The target was a DUF6916 domain-containing protein from Pseudoalteromonas phenolica: MPENEQQEIGDINFAQSLIKLSLESLKPMEGNTIEITSLTSNQSFKAQIDEVVIGKTEGKRWESFVIYLDVCPKQDVVLTQGYYRVNFNELGIYDLFSSPNSETELEFCFNFDKKLRAEEKALKTS

The starting binder was a nanobody of 113 residues: DVQLVESGGGLVQPGGSLRLSCAASESSFTSYRSAWYRQGPGEQRELVAVILRNGDTYYADSVKGRFTISRDNAKNMVYLLMSNLRPEDTAVYYCNRRENIPWGQGTQVTVSS

Computed backbone of the complex, before any changes:
Amino acid sequence: MPENEQQEIGDINFAQSLIKLSLESLKPMEGNTIEITSLTSNQSFKAQIDEVVIGKTEGKRWESFVIYLDVCPKQDVVLTQGYYRVNFNELGIYDLFSSPNSETELEFCFNFDKKLRAEEKALKTS
Amino acid sequence: DVQLVESGGGLVQPGGSLRLSCAASESSFTSYRSAWYRQGPGEQRELVAVILRNGDTYYADSVKGRFTISRDNAKNMVYLLMSNLRPEDTAVYYCNRRENIPWGQGTQVTVSS
């Protein structure tokens, strides 16, 4: 499995809730430009969300999706493997791990146990 | 599955020009990022040019100023205009998005005197 599919560990410290991030909530953001900060270099830059797709492990047990982003041109940013602070606007700000695919391309992979996620959703809405 | 068909390659003299075309079976293909790649004999496939969702472009240093990526969303086509071609541009050229669509057969470009 790709290293970014360790989202339970790579999504952050254990306290951060990812309940608002799903294929359904993120798909409408395709085309949006958002702000990202590399936590390795402390560089902030703008990136455009290109595509949000179902991930390879999606199925009965796992909720899986991937977000692909492109760094906007004319920015002096160096992409490295590590954590990024991603501002999804109304969905919130999250520290997410990425191994960049190229000098200008980021991806974030999510892989959630559906039972645990359903239990978390039930606690937050009841 | 999306199917990709590249065309427009051929034999050309150094300094010449070619326009490559990429047709996709999926009508929304050009609504996203598109890219051209190339693979020379015995080499790994390398990124050549990218057109982003908003129309911004990126180029490999080796082709900057000589190649232009473009697209026609109404026709669901992506193009690569190649000018001032050099022998080192000889390769099979492929289109894709992020190497995440099954590759087409590509189109051979050969630059030779």

The site lay across several strands and their adjoining loops, and it was strongly acidic. The target's Asp50, Glu51, Asp70 and Glu105 sat on the strands alongside Gln48 and Tyr68, while the loops supplied Glu30, Pro73 and Thr104. The nanobody, numbered here sequentially along its chain, met this surface with all three of its binding loops, CDR1, CDR2 and CDR3. Every structure and every effect on binding described here came from computation, not experiment. The starting binder served as the first lead.

Once isoleucine was put in place of Arg53 and glutamate in place of Asp56, both in CDR2, the binder was predicted to grip the target far more loosely than the current lead. Arg53 had formed salt bridges with the target's Glu30 and Asp50 and a hydrogen bond to the Asp50 backbone, whereas Asp56 had merely rested against Pro73. The mutant could not be placed reliably on the target. Isoleucine cannot pair with a carboxylate, which made it the likelier culprit, though the two changes were not separated.

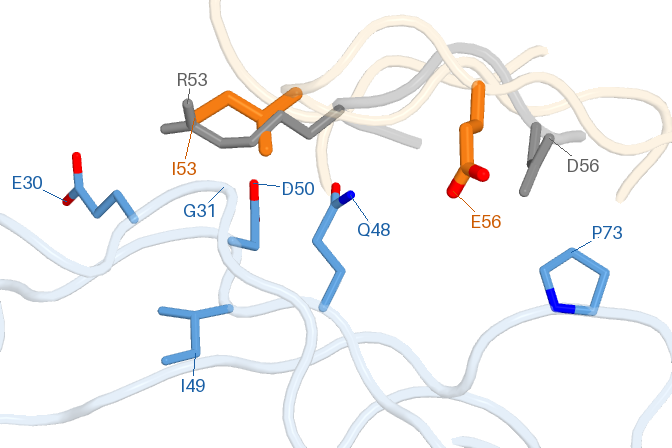
Ile53 and Glu56 near the target's Glu30, Gln48, Asp50 and Pro73, with old side chains in gray, new ones in orange and target residues in blue. Dashes in these pictures mark polar contacts in a single prediction; the text counts only contacts that most of the models share.

A mutant carrying histidine in place of Arg33 in CDR1 and lysine in place of Leu52 in CDR2 underperformed the current lead in predicted binding. Arg33 had bridged the target's Asp70 and Glu105, and Leu52 had lain against Asp70. No dependable pose emerged. Histidine is shorter than arginine and mostly neutral, so it would probably serve those acids poorly, and the new charge at position 52 evidently did not rescue the pair.

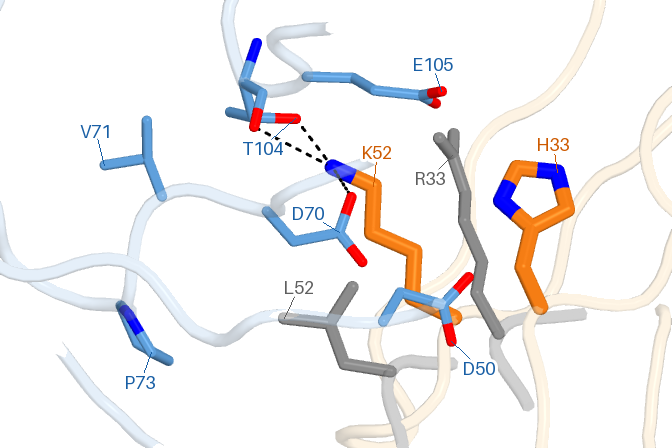
His33 and Lys52 with the target's Asp50, Asp70 and Glu105.

With histidine in place of Leu52 and asparagine in place of Arg53, the binder was expected to rank far below the current lead. Its position on the target was uncertain. Asparagine can donate hydrogen bonds but lacks the charge and reach with which arginine had joined Glu30 and Asp50. The polar ring introduced beside Asp70 may also have contributed.

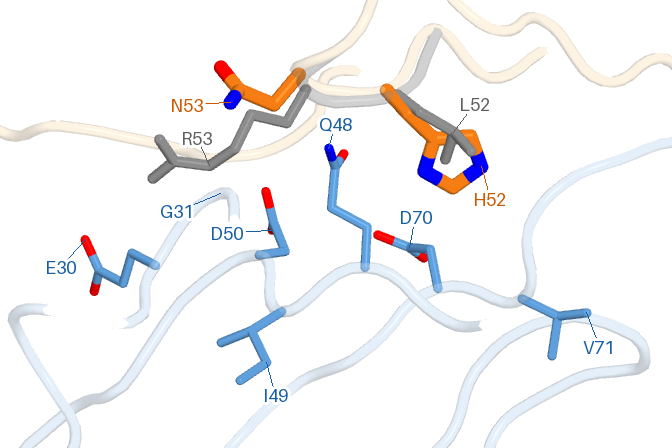
His52 and Asn53, laid onto the earlier design's pose, near the target's Glu30, Asp50 and Asp70.

Threonine in place of Arg97, in CDR3, loosened the modelled grip relative to the current lead. The arginine had lain against the target's Glu51 and formed a salt bridge with it, while the short, neutral threonine made no lasting contact. Since this was the only change, it suggested that even an arginine with a single acidic partner was worth having.

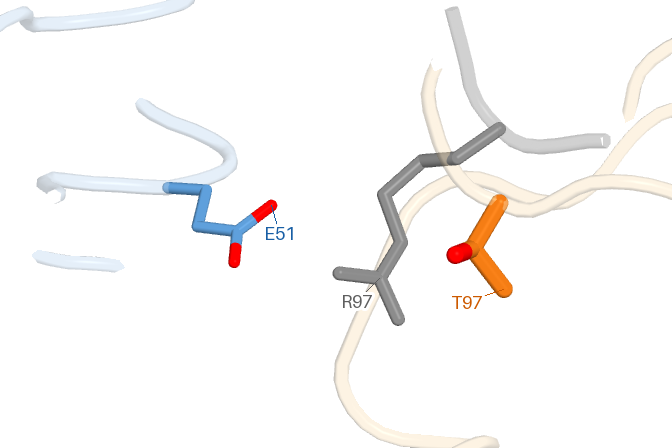
Thr97 in place of arginine, with the target's Glu51.

The mutant with lysine in place of both Tyr32 in CDR1 and Arg98 in CDR3 fell short of the current lead in computed binding. Lys32 gained a salt bridge to the target's Glu51 but gave up the tyrosine's contact with Asp50. Arg98 had paired with Asp50, Asp70 and Glu105, whereas Lys98 kept only the Asp70 bridge and the contact with Tyr68. A new bridge from the binder's Arg97 to Asp50 did not make up the difference. Lysine's compact amino group may have been less able than arginine's broad guanidinium to serve several acids at once.

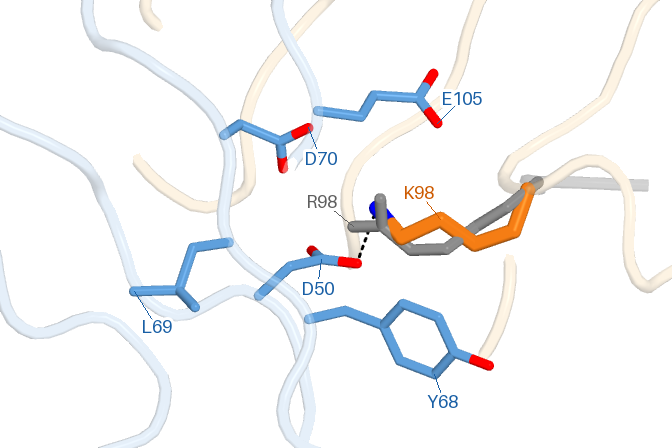
Lys98 among the target's Asp50, Tyr68, Asp70 and Glu105.

With isoleucine in place of both Leu52 and Arg98, the binder was predicted to rank far beneath the current lead. The model found no convincing placement for it. The change at position 52 only rearranged a hydrocarbon side chain beside Asp70, but that at 98 removed the partner of three target carboxylates, and so seemed the more probable cause.

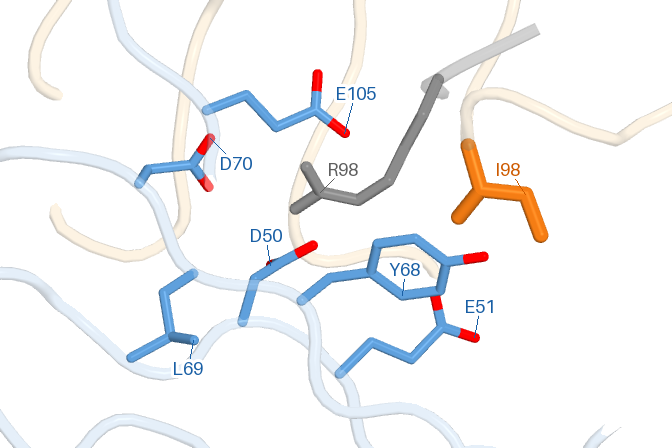
Ile98, laid onto the earlier design's pose, near the target's Asp50, Tyr68, Asp70 and Glu105.

Once aspartate stood in place of Arg33, the binder was expected to hold the target far less tightly than the current lead. The binding geometry could no longer be settled. This lone change put a negative charge where a positive one had linked the target's Asp70 and Glu105, presumably turning attraction into repulsion.

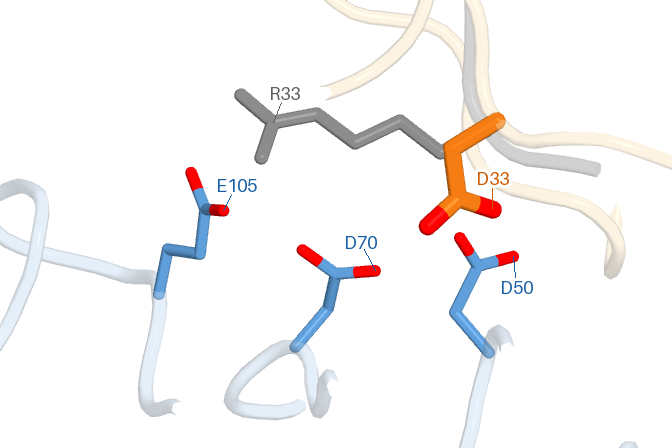
Asp33, laid onto the earlier design's pose, facing the target's Asp50, Asp70 and Glu105.

A mutant combining aspartate in place of Arg33 with histidine in place of Tyr58, in CDR2, trailed the current lead by a wide margin in predicted binding. Tyr58 had hydrogen-bonded to the backbone of the target's Val71 and Cys72 and leaned on Pro73 and Thr104. Again there was no trustworthy pose. Because Asp33 alone had caused a large loss, little could be learned about the histidine.

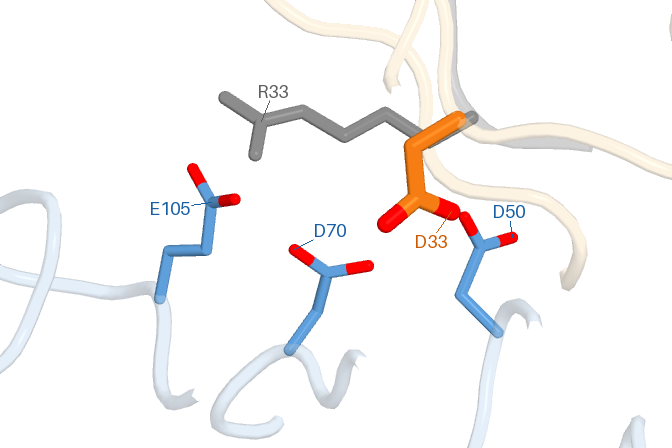
Asp33 of the double mutant, laid onto the earlier design's pose, with the target's Asp50, Asp70 and Glu105.

With asparagine in place of Arg98, the binder was computed to rank far below the current lead. Although its pose was unresolved, this mutant isolated position 98. A small neutral amide could hardly replace a side chain that had reached three acids and lain against the target's Tyr68, so polarity alone appeared insufficient here.

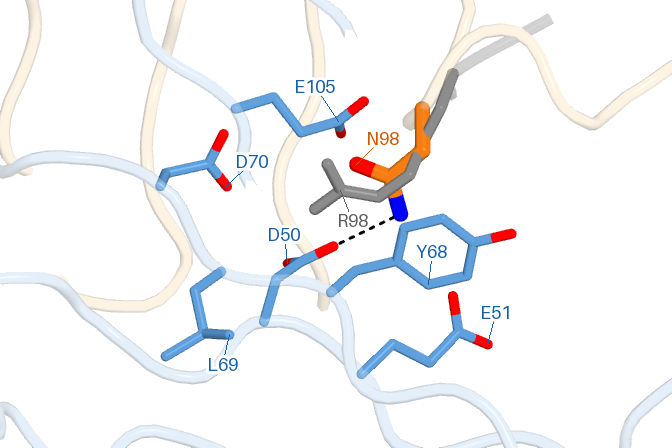
Asn98 near the target's Asp50, Tyr68, Asp70 and Glu105.

Threonine in place of Arg53, together with lysine in place of Asn54, left the predicted grip far weaker than that of the current lead. Asn54 had touched the target's Gln48 and made a backbone hydrogen bond with it. The mutant could not be positioned with any certainty. It preserved the net charge of CDR2 by moving the cation one residue along, which suggested that the location of the charge mattered, or that a long side chain suited position 54 poorly.

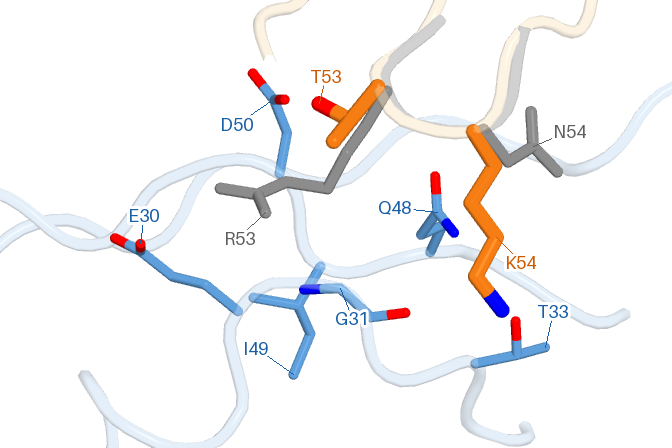
Thr53 and Lys54, laid onto the earlier design's pose, near the target's Glu30, Gln48 and Asp50.

A mutant bearing lysine in place of Arg33 and serine in place of Asn54 outperformed the current lead in predicted binding. Lys33 kept the salt bridges to the target's Asp70 and Glu105 and the backbone hydrogen bond to Asp50, and it now lay against both aspartates. Ser54 only grazed Gln48. Nearby, the binder's Tyr32 gained a hydrogen bond to Glu30, and Arg98 exchanged Asp70 for Glu51 as a partner. The gain may have come from this redistribution of contacts, but neither change could be credited alone. Both were carried forward in the new lead.

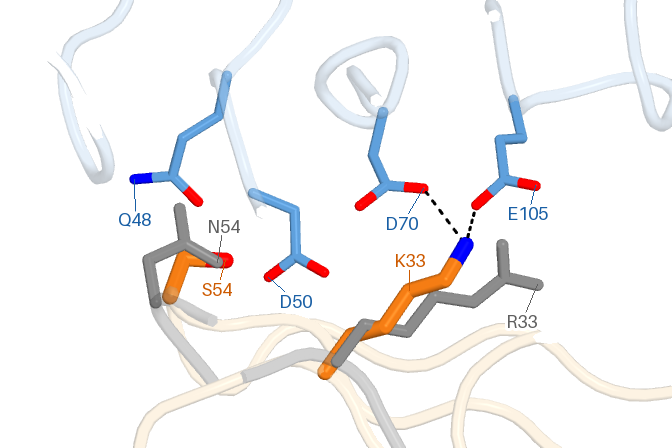
Lys33 and Ser54 with the target's Gln48, Asp50, Asp70 and Glu105.

With aspartate in place of Tyr32 and phenylalanine in place of Tyr58, the binder was expected to rank far behind the current lead. No reliable complex was obtained. Tyr32 had hydrogen-bonded to Glu30 and rested on Asp50 and Glu51, so an aspartate there would have faced three like charges. Phenylalanine kept the ring that had touched Thr104 but lacked a hydroxyl to offer the Val71 backbone. Either change could have contributed.

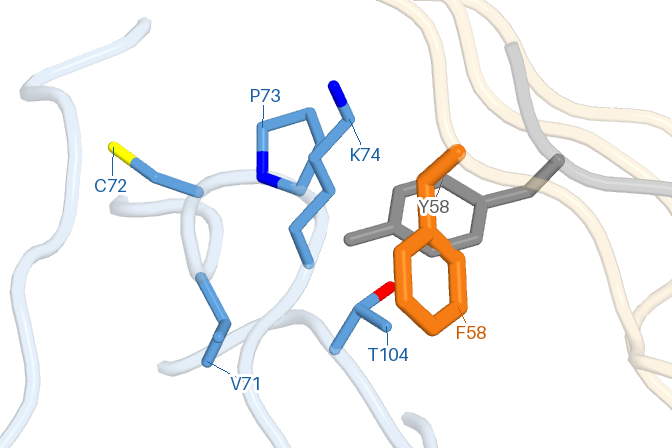
Phe58 beside the target's Val71, Cys72, Pro73 and Thr104.

Once tryptophan was put in place of Leu52 and lysine in place of Arg98, the modelled grip was far looser than that of the current lead. The pose was again doubtful. In the lead, Arg98 had paired with Asp50, Glu51 and Glu105, a spread that lysine might not cover, and the bulky indole may have crowded the target's Asp70.

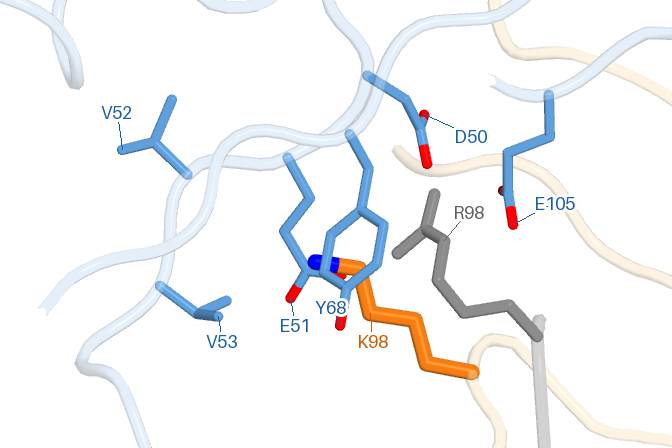
Lys98, laid onto the earlier design's pose, near the target's Asp50, Glu51, Tyr68 and Glu105.

The mutant with isoleucine in place of Leu52 and glutamate in place of Asp56 surpassed the current lead in computed binding. The new residues touched the same target partners as the old, Asp70 and Pro73 respectively, while the hydrogen bonds from the binder's Tyr32 and Tyr58 disappeared. The contacts therefore did not explain the gain. Both changes were kept, and their success together strengthened the inference that the earlier mutants containing them had suffered from losing Arg53 or Arg98.

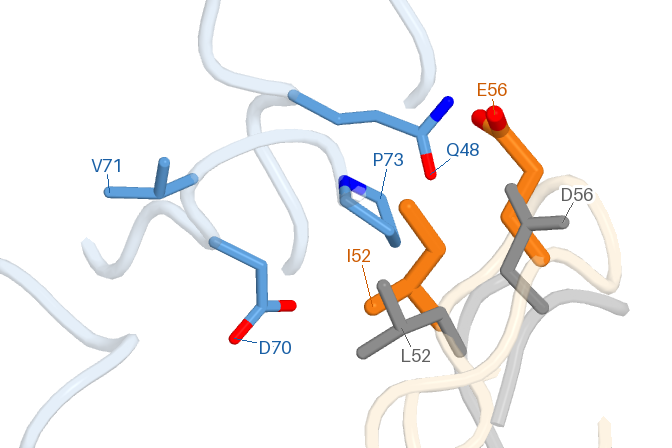
Ile52 and Glu56 with the target's Gln48, Asp70 and Pro73.

With proline in place of Glu99, in CDR3, the binder was predicted to rank above the current lead. The glutamate had made no persistent contact, whereas the proline settled against the target's Tyr68 and Asn101. Proline rings often stack well on aromatic side chains, and this change also removed a negative charge near an acidic surface and may have stiffened the loop. These benefits apparently outweighed the loss of the bridge between Arg98 and Glu105. Pro99 joined the lead.

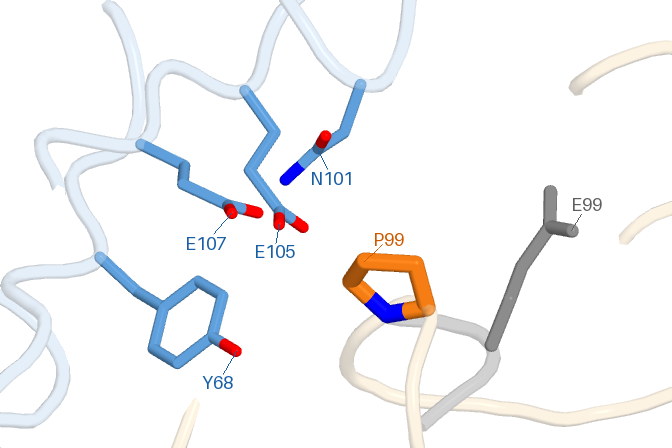
Pro99 with the target's Tyr68, Asn101, Glu105 and Glu107.

Aspartate in place of Asn100 and leucine in place of Ile101, further along the binder's CDR3, tightened the predicted grip relative to the current lead. Position 100 only brushed the target's Tyr68 before and after, and position 101 stayed out of steady contact. The interface offered no explanation, though the result showed that an added acid could be tolerated at its edge. Both changes were retained.

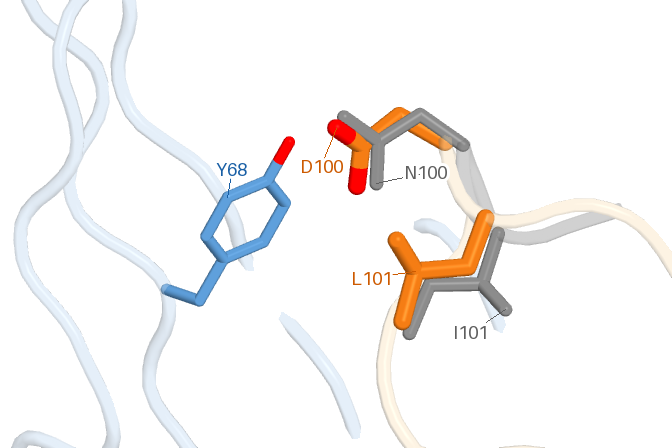
Asp100 and Leu101 with the target's Tyr68.

A mutant with arginine restored in place of Lys33 and isoleucine in place of Arg53 fell far short of the current lead in modelled binding. This time the contacts could be read. Arg33 maintained the bridges to Asp70 and Glu105, but Ile53 merely touched Gly31 and Gln48, having lost the arginine's salt bridges to Glu30 and Asp50 and its hydrogen bonds. Two nonpolar contacts also vanished, from the binder's Leu47 to Glu103 and from Ile52 to Cys72. Position 53 was the likelier source of the loss, as every mutant lacking its arginine had fared very poorly, although none had changed it alone.

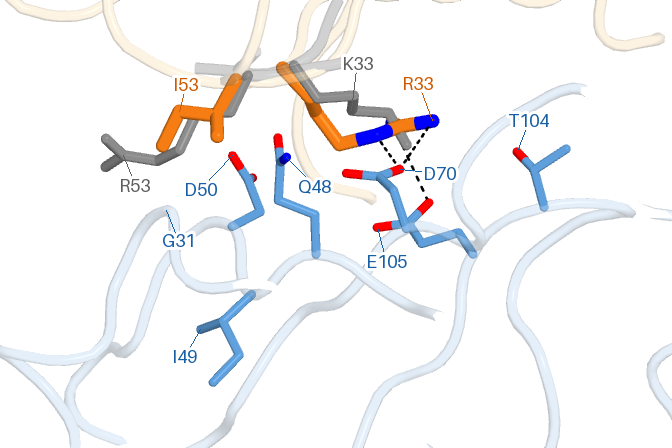
Arg33 and Ile53 near the target's Gly31, Gln48, Asp50, Asp70 and Glu105.

With arginine in place of Ser54, the binder was expected to rank far below the current lead. By this stage the serine made two hydrogen bonds with the target's Gln48, and arginine kept only the backbone one. The neighbouring Arg53 lost its salt bridge to Asp50 and its packing against Gln48, and Leu47 left Glu103. A second long cation had probably disturbed the first, so extra positive charge was no sure benefit even on this acidic site.

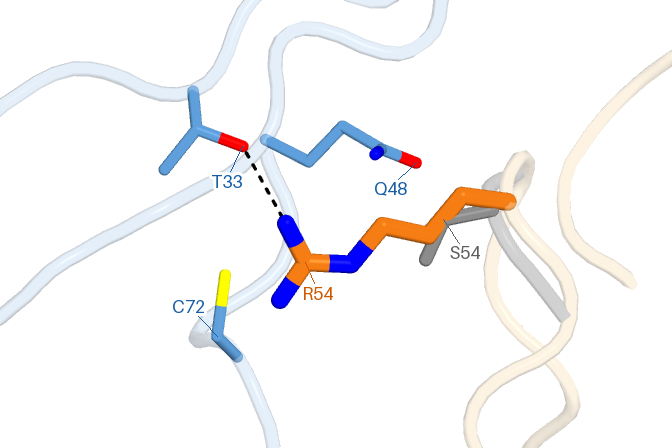
Arg54 with the target's Thr33, Gln48 and Cys72.

The best design overall thus carried Lys33, Ile52, Ser54, Glu56, Pro99, Asp100 and Leu101. It was predicted to bind far better than the starting nanobody, with a confidently modelled interface. Its sequence was: DVQLVESGGGLVQPGGSLRLSCAASESSFTSYKSAWYRQGPGEQRELVAVIIRSGETYYADSVKGRFTISRDNAKNMVYLLMSNLRPEDTAVYYCNRRPDLPWGQGTQVTVSS

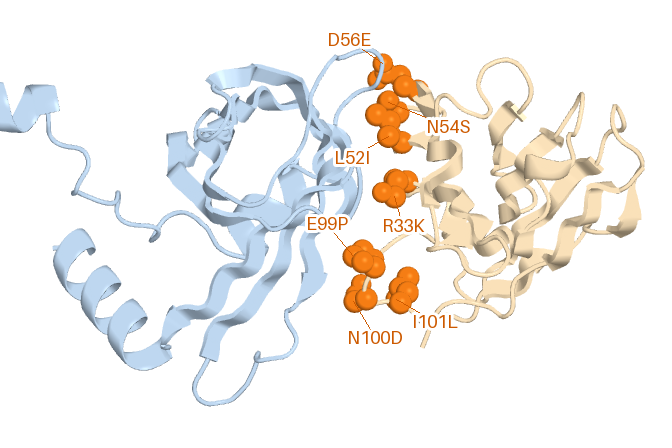
The final complex, with the target in pale blue, the binder in pale orange and the side chains that differ from the start as orange spheres.

For this target, the predictions favored positive charges placed opposite particular acids: lysine, or arginine, at binder position 33 for Asp70 and Glu105, arginine at 53 for Glu30 and Asp50, and arginines at 97 and 98 for Glu51, with Arg98 also resting on Tyr68. Around these they favored a medium-sized aliphatic residue at 52, a small polar one at 54 beside Gln48, and proline at 99 against Tyr68. Glutamate suited position 56 near Pro73, and the tyrosines at 32 and 58 stayed, although neither was tested alone. The changes to avoid were neutral replacements for the interface arginines, an acid at 33 and a long cation at 54. On weaker evidence from paired changes, the predictions also disfavored an acid at 32, a bulky or polar residue at 52, and lysine at 98.